Q: What chemical problem does this site on a bacterial toxin 30 domain-containing protein from Bacilli pose?

A: Its strands expose aromatic and aliphatic side chains, bordered by lysines, arginines and glutamates. A minibinder has to cover the greasy surface while accommodating the charges around it. All structures and outcomes here are computed, with each change judged from a predicted complex rather than measured.

Q: The target sequence is: MSRIPKEANKRVLTPQPGKVTEGFEYTWKTSEGAKMTVRVHGPDASAPAGSNAANDWVVRVQQGKKYLDPISGEFQPPGISRPNSEFYNEELINNTNIPIQAPKK

The starting binder is: SLLLAARMAIRALVPEMIAALEAGDYDRFLAVAMQIGDIGARMERLFPQPDGGDPYTDAEYDEINRIARERGEEPDPDTPDKYWEEYKARQ

Each step alters the parent, the best design so far. What does the first, G40→A with G52→N, do?

A: The binder's G40, in helix 2, and G52, in the following loop, make backbone hydrogen bonds to the target's Q63 and G79, respectively. The pair is predicted to leave binding about the same, so the parent stays. Both bonds go, perhaps offset by A40 meeting the target's F75 and N52 its F87.

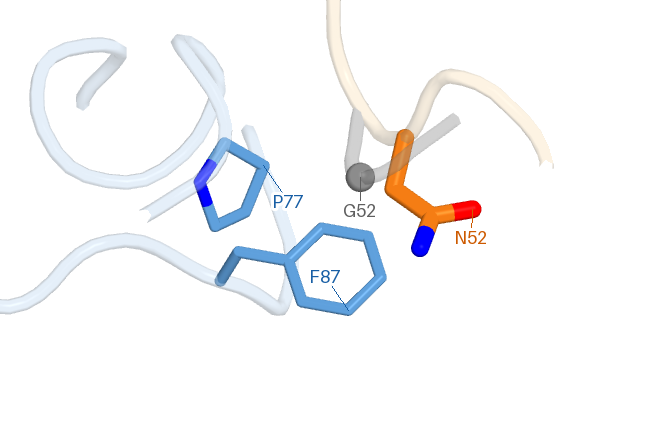
G52→N near the target's P77 and F87, with the old side chain gray, the new one orange and target residues blue. Only one of the repeated predictions is pictured each time, with dashes for its possible hydrogen bonds; a bond that most other predictions lack is treated as absent in the text.

Q: What about L30→F with A31→G, in helix 2?

A: L30 rests against the target's P5 and Y26, while A31 grazes its R3. Affinity is expected to hold steady, and neither change is kept. F30 also reaches the target's I4, A8 and W28, and G31 has no stable partner. The wider coverage brings no evident net gain.

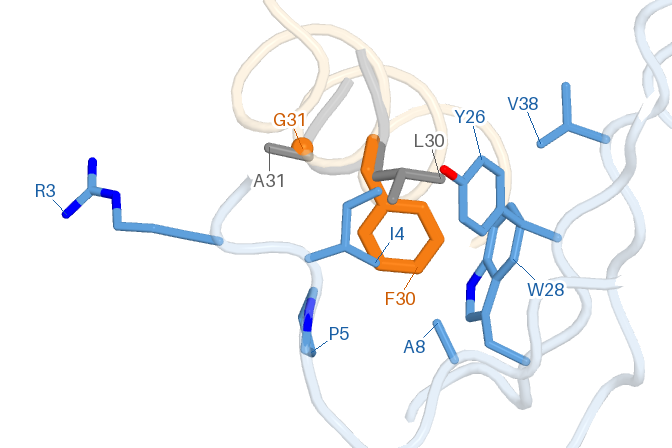
L30→F and A31→G with the target's R3, I4, P5, A8, Y26, W28 and V38.

Q: And V14→G with L30→D?

A: V14, in helix 1, touches the target's P70, and L30 its P5 and Y26. This step is predicted to impair binding and is discarded. G14 loses its contact, while D30 shifts to the target's R3 and I4, hydrogen bonding to the I4 backbone. Lost nonpolar cover is a likely cause, and glycine may loosen the helix, but neither change can be blamed alone.

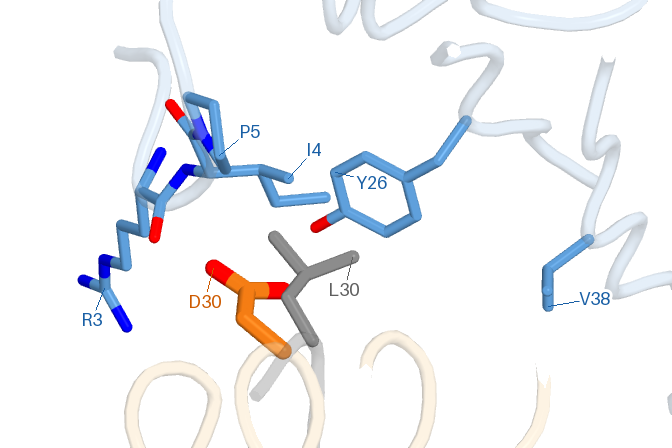
L30→D with the target's R3, I4, P5, Y26 and V38.

Q: How do I10→T and E22→M fare in helix 1?

A: I10 lies against the target's L68 and G73, and E22 hydrogen bonds to its Q101 backbone. No real shift in affinity is expected, so the parent stands. T10 keeps the same partners. M22 gives up the bond but lies along the target's I100, Q101 and P103, possibly an even exchange.

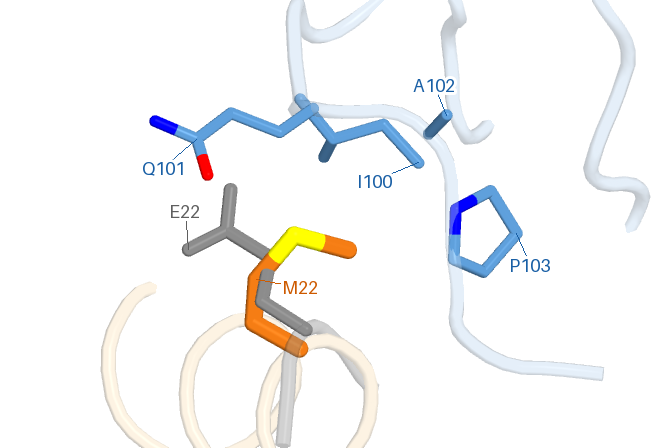
E22→M beside the target's I100, Q101, A102 and P103.

Q: What follows from L21→I with P55→M?

A: L21, in helix 1, nestles among the target's V40, I100 and P103, and the loop residue P55 meets its R82. Predicted binding is essentially unchanged, and both are dropped. M55 still meets R82. I21 loses V40, which the binder's F29 picks up, perhaps compensating.

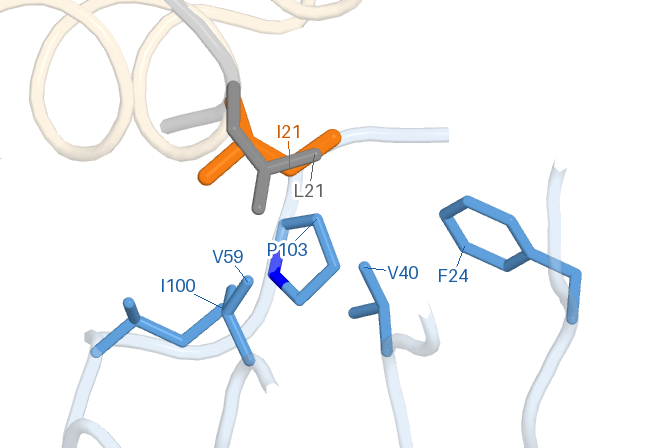
L21→I among the target's F24, V40, V59, I100 and P103.

Q: Suppose L21→A comes with I36→M?

A: L21 has those same nonpolar neighbors, and I36, in helix 2, touches the target's F75. Again affinity is expected to stay level, and the parent remains. Both new residues only skim the target. The binder's F29 reaches V40 and its I18 reaches I98, so neighbors may cover for the smaller alanine.

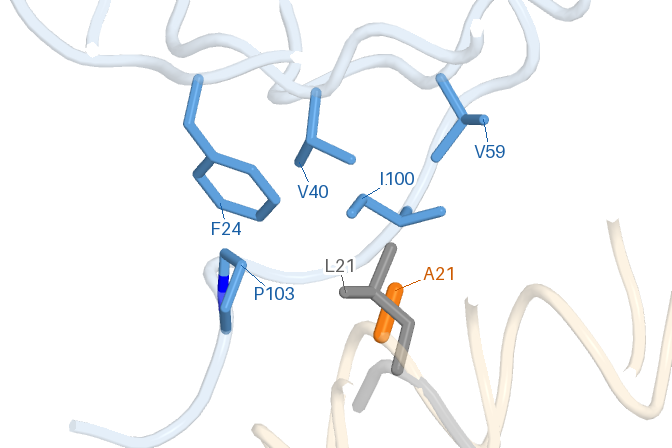
L21→A among the target's F24, V40, V59, I100 and P103.

Q: What of D27→Y with G53→L?

A: D27, in helix 2, has no steady partner, and the loop's G53 brushes the target's G79, R82, S85 and F87. The step is predicted to make little difference to binding and is set aside. Y27 settles against the target's R3, I4 and P5, but L53 finds no lasting contact and the binder's G52 loses its bond to G79. Gain and loss may cancel.

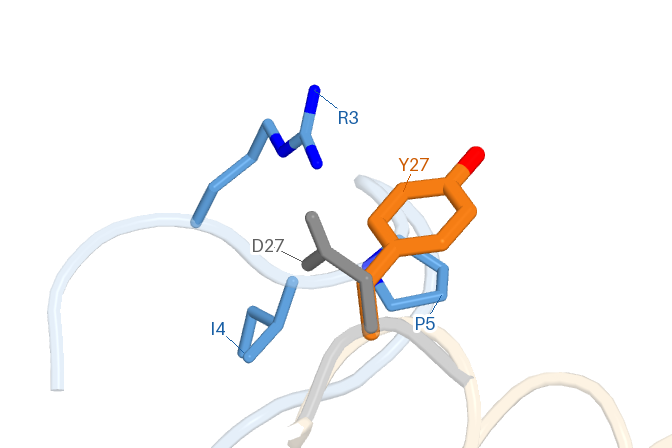
D27→Y by the target's R3, I4 and P5.

Q: Next come R11→H and R45→Q. What happens?

A: The binder's R11, in helix 1, lies along the target's I71 to G73 and bonds to the I71 backbone. R45, in helix 2, forms a salt bridge with the target's E32. Expected affinity hardly moves, so neither is retained. H11 bonds to the P70 and I71 backbones, while Q45 scarcely reaches E32, suggesting that bridge is dispensable.

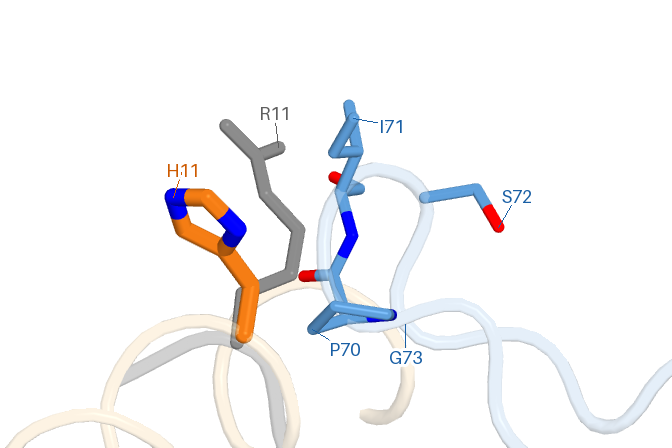
R11→H beside the target's P70, I71, S72 and G73.

Q: And G37→L with D54→E?

A: G37, in helix 2, sits lightly by the target's T30, M36 and Q63. The loop's D54 touches its P78 and pairs with K65. Binding is predicted to be much as before, leaving the parent in place. E54 switches its salt bridge to R82, and L37 fits against the target's W28, M36, V61, Q63 and F75. However, the binder's A33, I36 and G40 lose contacts, so leucine may simply displace its neighbors.

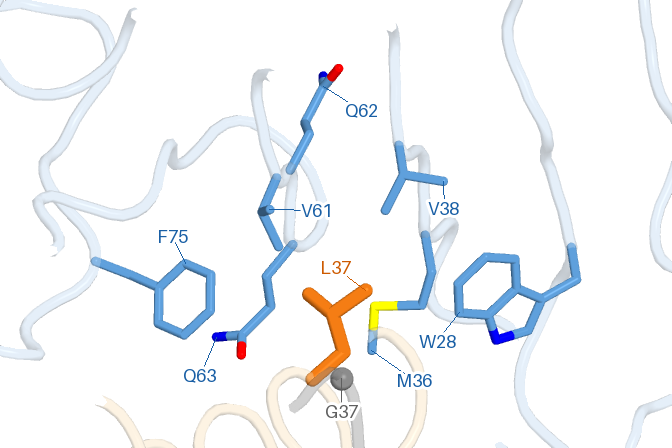
G37→L amid the target's W28, M36, V38, V61, Q62, Q63 and F75.

Q: What about A23→I with L30→F?

A: A23, in helix 1, grazes the target's K104, and L30 touches its P5 and Y26. Neither a gain nor a loss of affinity is expected, and the pair is dropped. I23 stays peripheral, while F30 meets the target's Y26 and W28. The ring apparently substitutes for leucine without adding much.

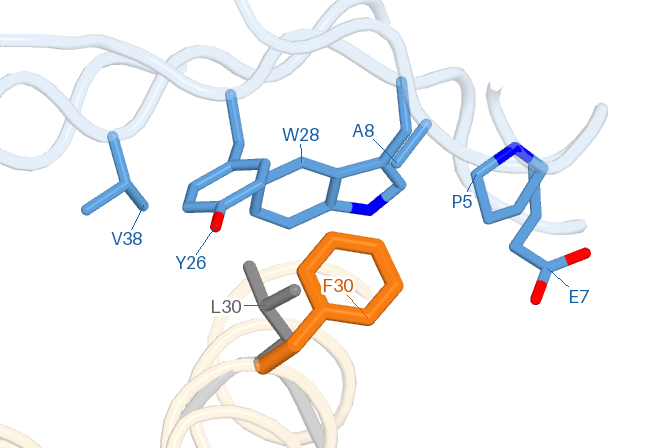
L30→F with the target's P5, E7, A8, Y26, W28 and V38.

Q: How does G52→S with P77→Y turn out?

A: Both are binder loop residues: G52 bonds to the target's G79 backbone, and P77 leans on its Y67. This step is predicted to improve binding and becomes the parent. S52 keeps the G79 bond and adds contact with the target's own P77. Y77 meets the target's S81 and I93, and its backbone bonds to R82. Both loops may be better anchored, though the credit cannot be divided.

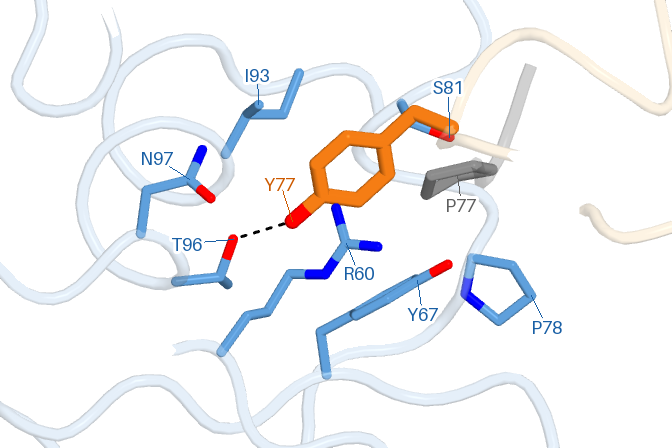
The binder's P77→Y with the target's R60, Y67, P78, S81, I93, T96 and N97.

Q: On that parent, what do R7→Y and I18→L do in helix 1?

A: R7 touches the target's G73 and forms a salt bridge with its E74, while I18 meets its I100. Affinity is expected to be similar, so neither carries forward. Y7 keeps both neighbors without the charge pairing. L18 adds the target's V59 and I98, but the binder's M17 and F29 leave V59, so coverage seems merely redistributed.

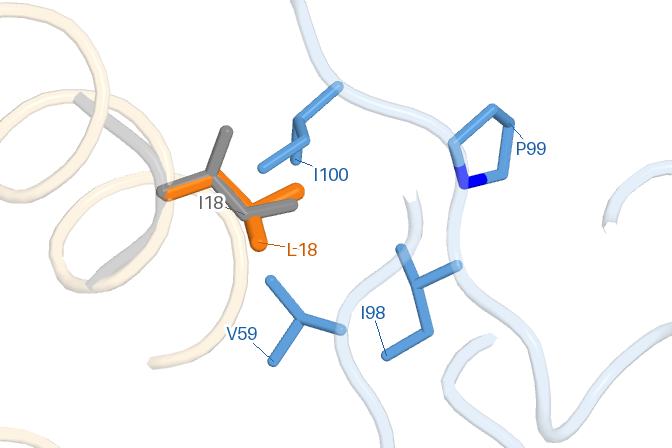
I18→L near the target's V59, I98, P99 and I100.

Q: And E22→K with L30→M?

A: In this parent, E22 touches the target's I100 and bonds to its Q101 backbone, and L30 contacts its A8 and Y26. The prediction is for comparable binding, and the parent is kept. K22 touches Q101 without the bond, suggesting glutamate is not essential. M30 lies on the target's Y26, W28 and V38, presumably preserving nonpolar cover.

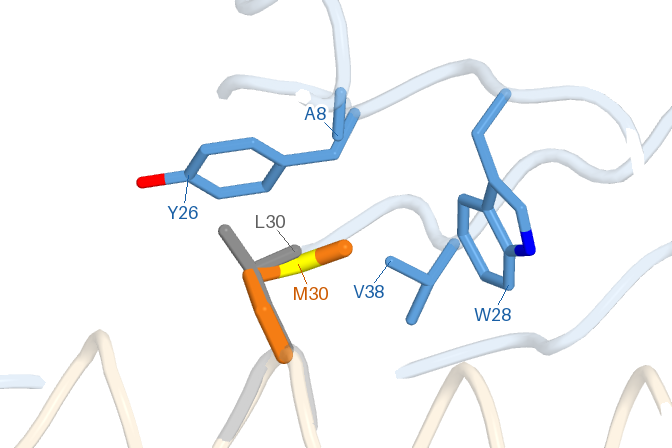
L30→M with the target's A8, Y26, W28 and V38.

Q: What comes of L30→W with Y77→L?

A: L30 again starts against the target's A8 and Y26, and Y77 against its S81 and I93. Affinity is expected to remain about level, and both are left behind. W30 spans the target's I4, P5, Y26 and W28, while the binder's M34 loses W28. L77 meets the target's R60, Y67 and S81 and retains the backbone bond to R82, so a ring seems unnecessary there.

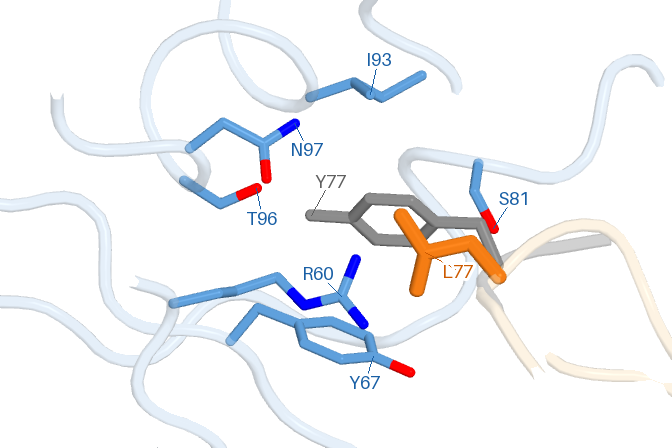
Y77→L with the target's R60, Y67, S81, I93, T96 and N97.

Q: How about R11→F with A41→I?

A: The binder's R11 bonds to the target's I71 backbone. A41, in helix 2, touches the target's T30 and E32, and its backbone bonds to Q63. Predicted binding shows no clear movement, so the parent holds. F11 touches I71 without the bond. I41 keeps T30 and the Q63 bond and trades E32 for A34, while the binder's G40 loses its own bond to Q63. Added nonpolar contact may balance the polar losses.

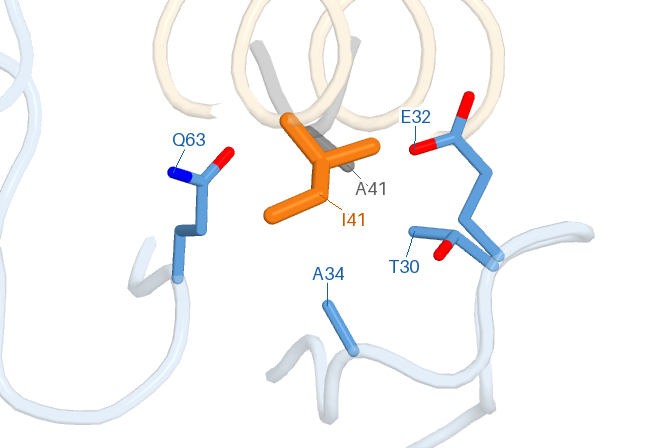
A41→I among the target's T30, E32, A34 and Q63.

Q: And Q49→T with Y77→D?

A: The loop residue Q49 hydrogen bonds to the target's K66, while Y77 touches its S81 and I93 and bonds to R82. The pair is expected to enhance affinity and is adopted. T49 holds K66 through both backbone and side chain, and the binder's D51 settles against K65 and P78. D77 gives up I93 and the R82 bond but forms a salt bridge with the target's R60. Better pairing with these basic residues is a plausible reason, although neither change is isolated.

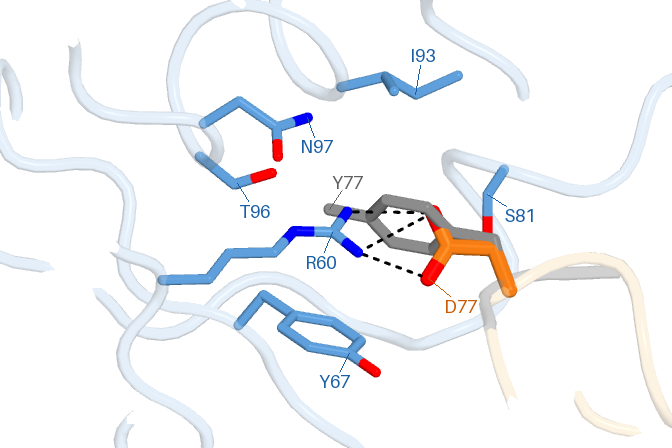
Y77→D with the target's R60, Y67, S81, I93, T96 and N97.

Q: Which design comes out best?

A: The one carrying Q49→T, G52→S and P77→D, which is predicted to improve binding over the start and has a confidently modelled interface.

Its sequence is: SLLLAARMAIRALVPEMIAALEAGDYDRFLAVAMQIGDIGARMERLFPTPDSGDPYTDAEYDEINRIARERGEEPDDDTPDKYWEEYKARQ

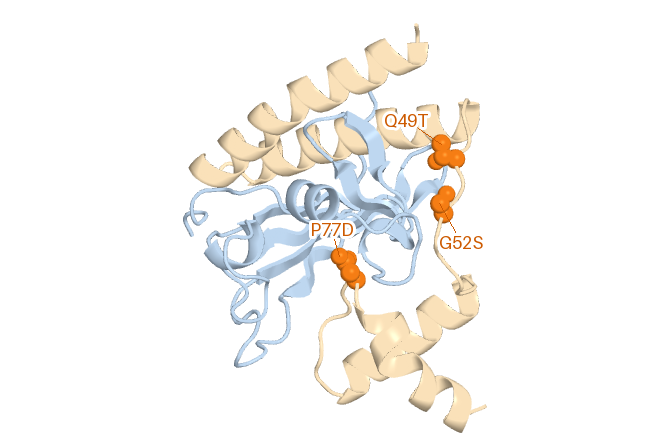
The final complex, with the target pale blue, the binder pale orange and side chains that differ from the start as orange spheres.

Q: So what does this target want from a binder?

A: The predictions favor nonpolar side chains on helices 1 and 2, with the binder's V14, M17, I18, L21, F29, L30 and M34 covering target residues such as P70, V59, I100, Y26 and W28. Position 30 accepts leucine, phenylalanine, methionine or tryptophan, and extra bulk on these helices brings no clear predicted benefit. The combination to avoid is glycine at 14 with aspartate at 30.

The predicted gains come from the loops. There the favored pattern is small polar residues, with the binder's T49 bonding to the target's K66 and S52 preserving the backbone bond to G79. Acidic residues complete it: the binder's D51, D54 and D77 face the target's K66, K65 and R60, respectively. Because changes come in pairs, these preferences are firmer for the combinations than for any single residue.